Editing a nanobody against an Oxalobacteraceae XRE family transcriptional regulator

Target, the XRE family regulator: MSFLKDLTASPSYNPNRVLDAIIAKLDLKNDAALSRALEVAPPVISKIRHNTLPIGATILIRMHEISDYSIRELRDLMTH

Starting nanobody (VHH): EVQLVESGGGQVETGGSLRLSCQASGSISSAYLMAWFRQRPGKEREFVATIFTDIPITTYGSSVKGRFTISRDNAKSTVYLQMNSLKPEDTAVYYCYATINGRKSWGQGTQVTVSS

Predicted complex (target, then binder):
Amino acid sequence: MSFLKDLTASPSYNPNRVLDAIIAKLDLKNDAALSRALEVAPPVISKIRHNTLPIGATILIRMHEISDYSIRELRDLMTH
Amino acid sequence: EVQLVESGGGQVETGGSLRLSCQASGSISSAYLMAWFRQRPGKEREFVATIFTDIPITTYGSSVKGRFTISRDNAKSTVYLQMNSLKPEDTAVYYCYATINGRKSWGQGTQVTVSS
């Protein structure tokens, strides 16, 4: 959790950027399609969007695998 | 609801340049993604480039990286696609796209034709 700790504390933290970037890059239909691609239940996407669940390492790795964004790029999309 | 209007399409010879514009209007938050997609004849729609309105991060599809540049003018709510070194395979309908927290909007598209 420590490598993600600074992300959620940043004043610019916005996990919606990374979710919307992946939806765009993969031309996904909606959040339900994103949840299937990330192999998470649909409520997980909503919790991430509303900042009630941080993006953990497992989800971050899956984002990298499906989108071909590097881990650095994914981190930069979440925080700036 | 976000409305998107593309312009700047047309015909150009191989090696030439075009600049596409996309103006956004309607219900716009301060932080949204805008993008360009294209659909080449007989092909599935493909991702071209993204830009965010609130941070200086851009992404490009591999086939256009180094030749195309996405940019923005937030005062005009407008995103641009500068297309240089155009090739016949860039011939496509180019679509503007916006998403705000997963809610997507598409423009009607503008035709780009690159002649050999």

All structures and binding outcomes here are computed predictions, and none comes from an assay. Residues are numbered sequentially along each chain, not by an antibody scheme.

The site is mostly helical. Target A21 and A24 form a small nonpolar patch among the charged R17, D20, K25 and D27, and target Y69, D76, L77 and H80 extend the surface. At the start, binder L33, F37, F52 and Y97 cover the two alanines, while binder D54 and R45 form salt bridges with target R17 and D27, respectively.

Round 1. Under L33F, the predicted affinity moves sharply downward. Binder L33, in CDR1, rests against target D20 and A21, and with phenylalanine there the nanobody cannot be placed reliably. The ring may be too bulky to sit so close to the helix. The starting design remains the running best.

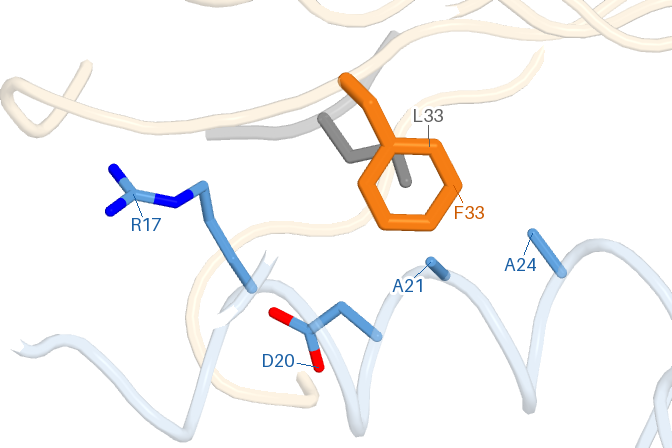
L33F beside target R17, D20, A21 and A24, with the old side chain in gray, the new one in orange and target residues in blue. In every panel, a dashed line is a polar contact in that particular model; some don't hold up in repeat predictions, and the text doesn't count them.

Round 2. The edit is D54L, and the computed verdict is a loss. Binder D54, in CDR2, pairs with target R17, whereas leucine cannot form a salt bridge and finds no lasting partner. Binder F37 also loses target A24, and binder T99 loses target D20. The charge pair appears to matter, and D54 stays.

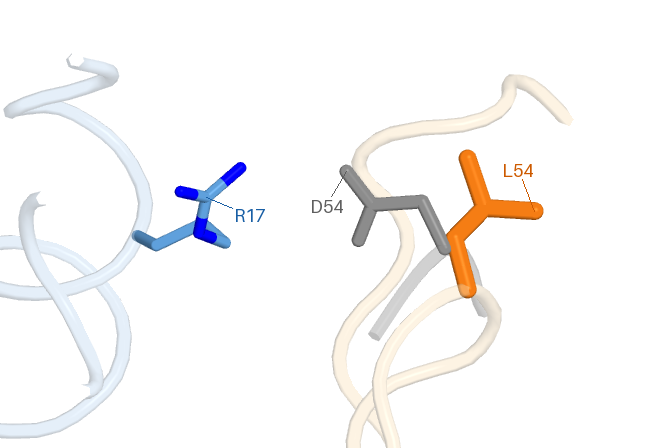
D54L beside target R17.

Round 3. The I55W variant is predicted to bind worse. Tryptophan at this CDR2 position meets target R17 and H80 just as isoleucine does, but the neighboring binder P56 comes away from H80. The large ring may crowd the loop without winning a new partner, and the edit is dropped.

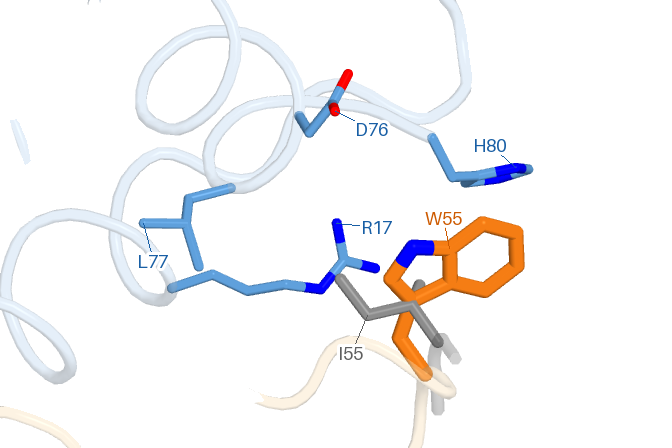
I55W with target R17, D76, L77 and H80.

Round 4. I100K modifies the binder, and its expected affinity rises. Both isoleucine and lysine at this CDR3 position only graze target D20, so the contacts do not explain the gain. A positive charge near that aspartate could help, as could replacing an exposed nonpolar group. I100K enters the running best.

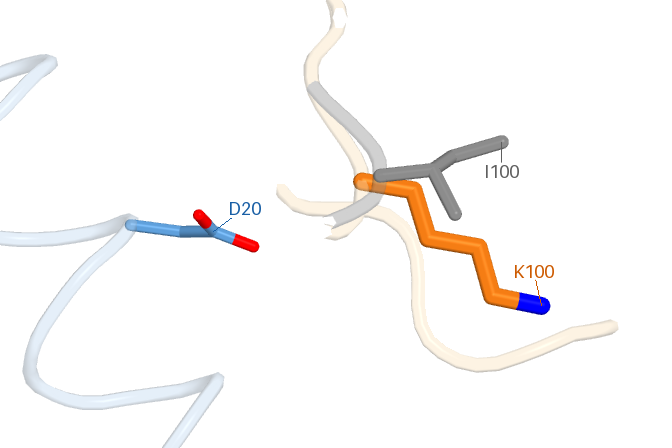
I100K near target D20.

Round 5. The modelled consequence of L33P is greatly weakened binding. In the running best, binder L33 lies against target A21 and A24, and proline touches both plus D20. Elsewhere, binder F37 loses target A24, binder I55 trades target H80 for D76 and L77, and binder I57 trades target D76 for E73. The nanobody may be seated differently, though the contacts give no clear reason for so large a loss. L33 stays.

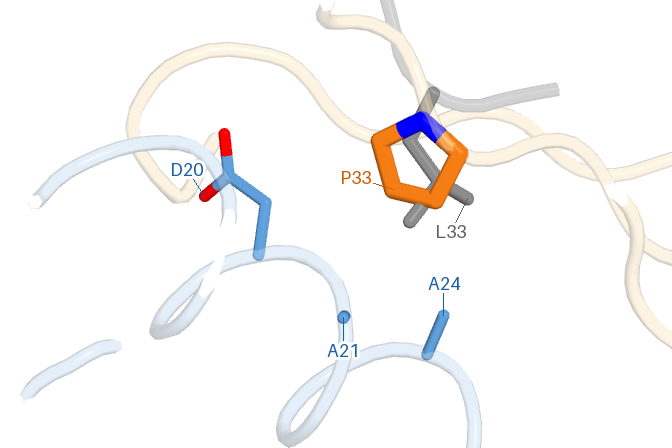
L33P with target D20, A21 and A24.

Round 6. Under Y97G, the computed affinity drops steeply. Binder Y97, in CDR3, covers target A24, and glycine leaves no side chain to do so. Binder K104 picks up target I23 and a salt bridge to D27, but CDR2 loses contacts with target Y69, D76 and L77. The ring plausibly both buries the alanine and steadies the wider interface. The edit is discarded.

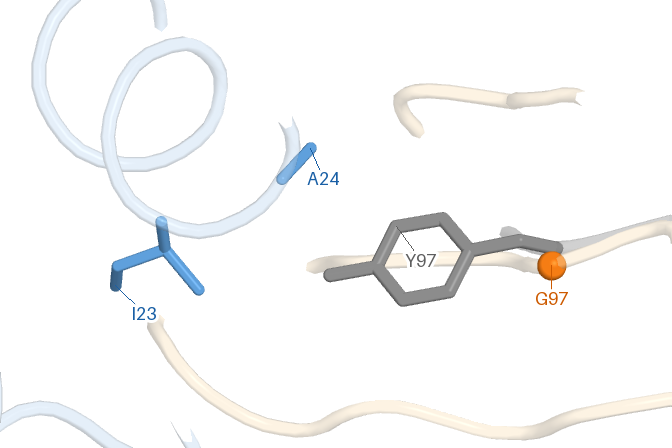
Y97G with target I23 and A24.

Round 7. For F52G, the predicted verdict is a large loss. Binder F52, in CDR2, spans target R17, A21 and L77, linking two helical parts of the site. With glycine, no dependable binding arrangement emerges. This suggests that the ring is an anchor, although added backbone flexibility could also hurt. F52 is retained.

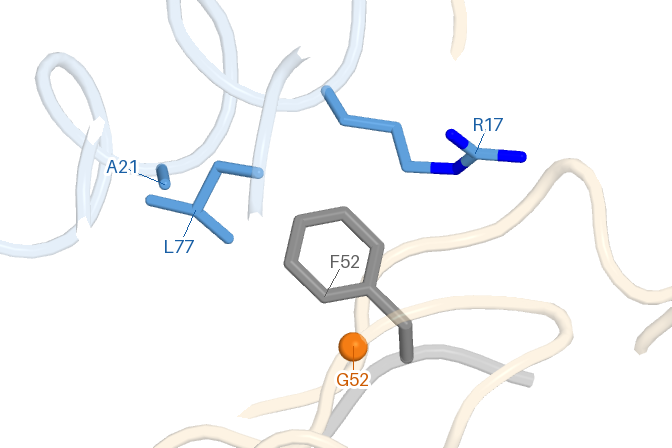
F52G laid onto the earlier design's pose, with target R17, A21 and L77.

Round 8. The L33F+D54G variant is modelled to bind far worse. It replaces the leucine over target A21 and A24 and removes the charge facing target R17, and its placement becomes uncertain. Earlier rounds make both edits suspect, but this one cannot divide the blame. Neither is carried forward.

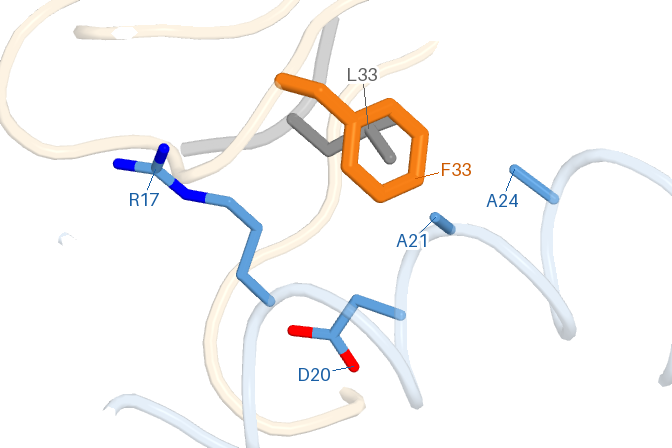
L33F with target R17, D20, A21 and A24.

Round 9. The binder takes I55Q, and its predicted affinity falls a long way. Isoleucine sits against target R17 and H80, while glutamine only brushes them. A polar amide probably makes a poor substitute for a compact hydrocarbon surface here. The running best is unchanged.

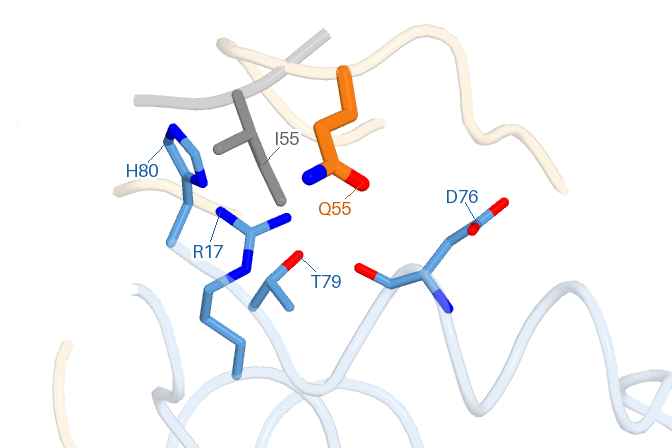
I55Q with target R17, D76, T79 and H80.

Round 10. The expected consequence of L33R is much weaker binding. The leucine's contacts with target A21 and A24 give way to a complex with no settled arrangement. Arginine is long and charged, and likely fits badly over two methyl groups, even with target D20 nearby. The edit is set aside.

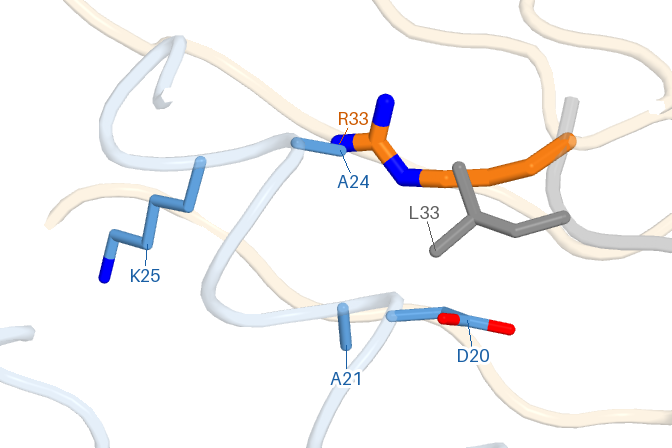
L33R with target D20, A21, A24 and K25.

Round 11. Under T59S+T99I, the predicted affinity moves upward. In CDR2, binder S59 still leans on target Y69, but its hydrogen bond goes to target K25, where threonine's goes to Y69. In CDR3, binder I99 keeps the contact with target D20 and also reaches I23, a natural partner for a nonpolar side chain. Either edit or both could supply the gain, and both join I100K in the running best.

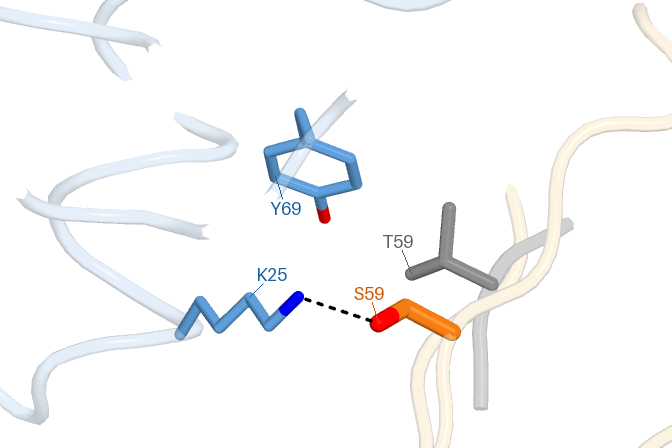
T59S with target K25 and Y69.

Round 12. The edits are I55V+K104R, and the computed verdict is neutral. Binder V55 touches target R17 as isoleucine does. In CDR3, binder R104 keeps lysine's hydrogen bonds to the backbone of target L28 and K29, adds packing against both and forms a salt bridge with D27, while binder F37 loses target A24. The added contacts bring no evident net benefit, and neither edit is kept.

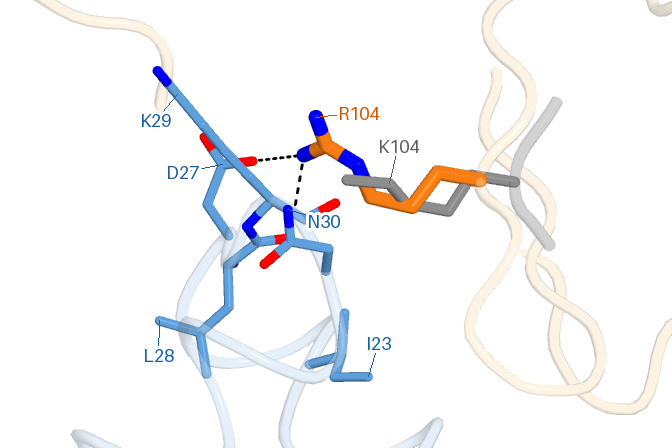
K104R with target I23, D27, L28, K29 and N30.

Round 13. The L33P variant of the current running best is predicted to bind about the same. Proline touches target D20 in place of A21 and A24, binder F37 loses target A24, and binder I55 gains target D76. The contrast with round 5 suggests that T59S+T99I makes proline easier to tolerate, though the contacts do not show how. L33 remains.

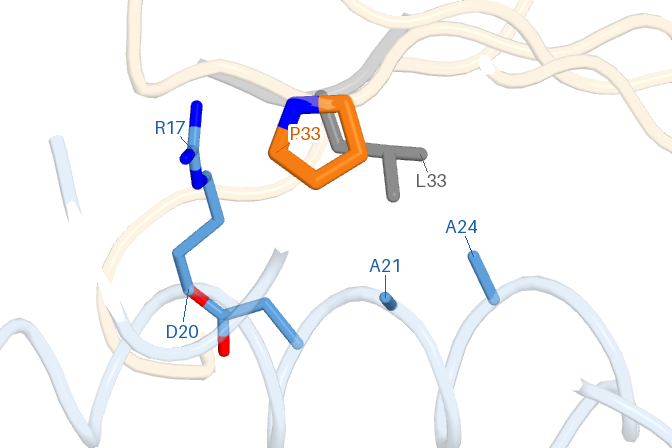
L33P with target R17, D20, A21 and A24.

Round 14. I55L alters the binder, and its modelled affinity holds roughly steady. Leucine keeps target R17 and adds L77. Binder Y32 gains target N14, N16 and R17, while binder F52 loses R17. An aliphatic side chain of similar size seems acceptable here without offering an advantage, so I55 stays.

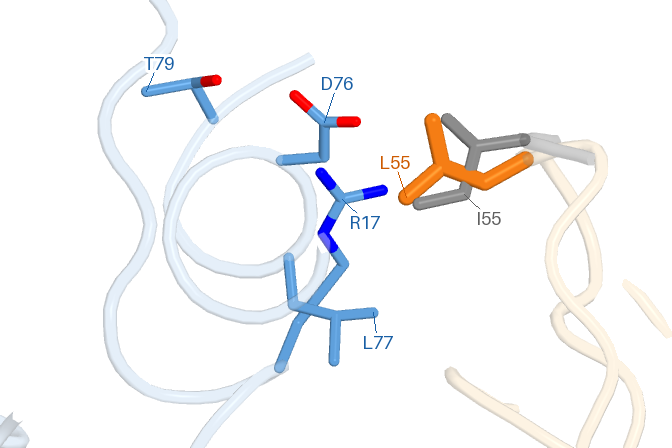
I55L with target R17, D76, L77 and T79.

Round 15. The predicted consequence of G102S is strengthened binding. This CDR3 position keeps its backbone hydrogen bond to target D20, and serine adds a hydrogen bond to target D31. Binder Y32, in CDR1, also settles against target N16, R17 and D20. A small hydroxyl suits an aspartate partner and may help hold the loop in place. G102S enters the running best.

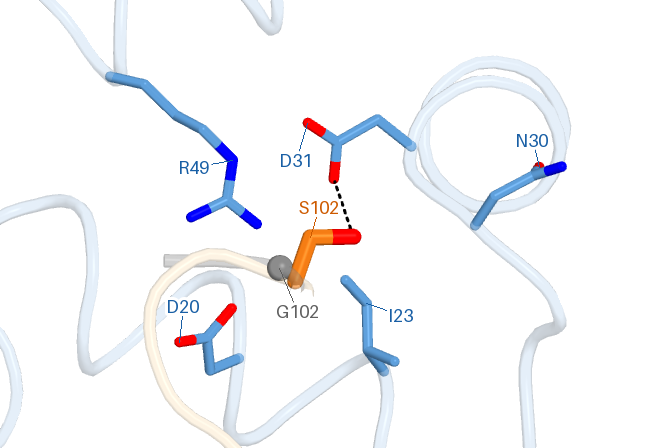
G102S with target D20, I23, N30, D31 and R49.

Round 16. Under Y97K, the expected affinity moves far downward. Lysine exchanges the tyrosine's contact with target A24 for a salt bridge to D27. Binder I99 now reaches target A24, CDR2 contacts shift around target D76 and H80, and binder Y32 loses target N16 and D20. Together with Y97G, this suggests that a new charge pair cannot make up for the missing ring. The edit is not kept.

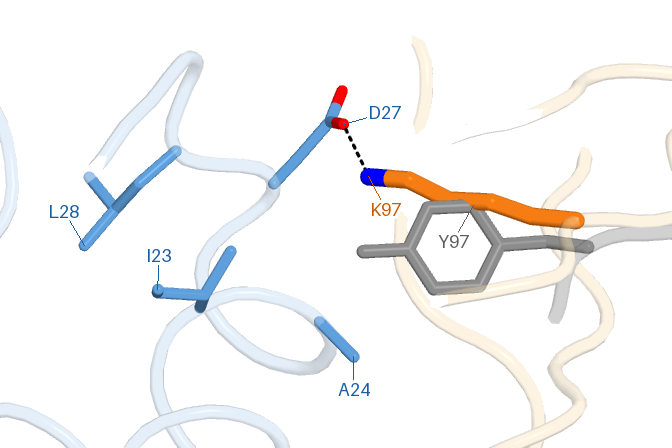
Y97K with target I23, A24, D27 and L28.

The best design overall carries T59S+T99I+I100K+G102S. It is predicted to bind far better than the starting nanobody, and its interface is modelled with confidence.

Final sequence: EVQLVESGGGQVETGGSLRLSCQASGSISSAYLMAWFRQRPGKEREFVATIFTDIPITSYGSSVKGRFTISRDNAKSTVYLQMNSLKPEDTAVYYCYAIKNSRKSWGQGTQVTVSS

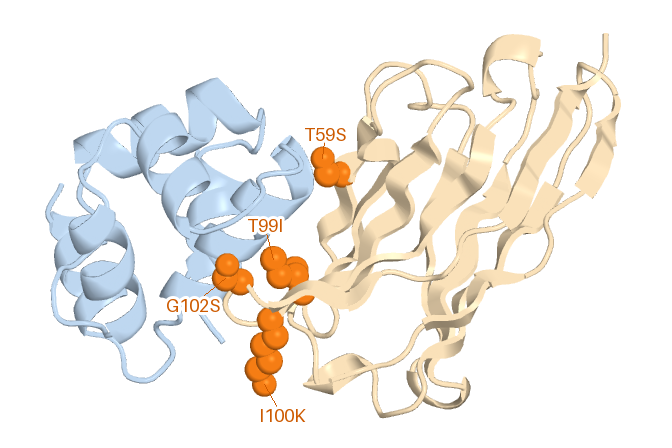
The whole final complex, with the target in pale blue, the binder in pale orange and side chains that differ from the start as orange spheres.

The predictions favor a binder that covers target A21, A24 and L77 with well-fitted hydrophobic groups: leucine at binder position 33 and aromatic rings at 52 and 97. Beside these, they favor an acidic residue at binder 54 facing target R17 and a modest aliphatic side chain at 55. Binder R45 pairs with target D27, and binder K104 holds the backbone of target L28 and K29, although neither is tested alone. The predicted gains come from lysine at binder 100, serine at 102 reaching target D31, and the combination of serine at 59 with isoleucine at 99.

The predictions disfavor phenylalanine or arginine at binder 33, loss of the ring at 52 or 97, loss of the charge at 54, and tryptophan or glutamine at 55. Proline at 33 is at best tolerated, depending on the rest of the binder, and no variant that adds a salt bridge to target D27 improves the computed binding.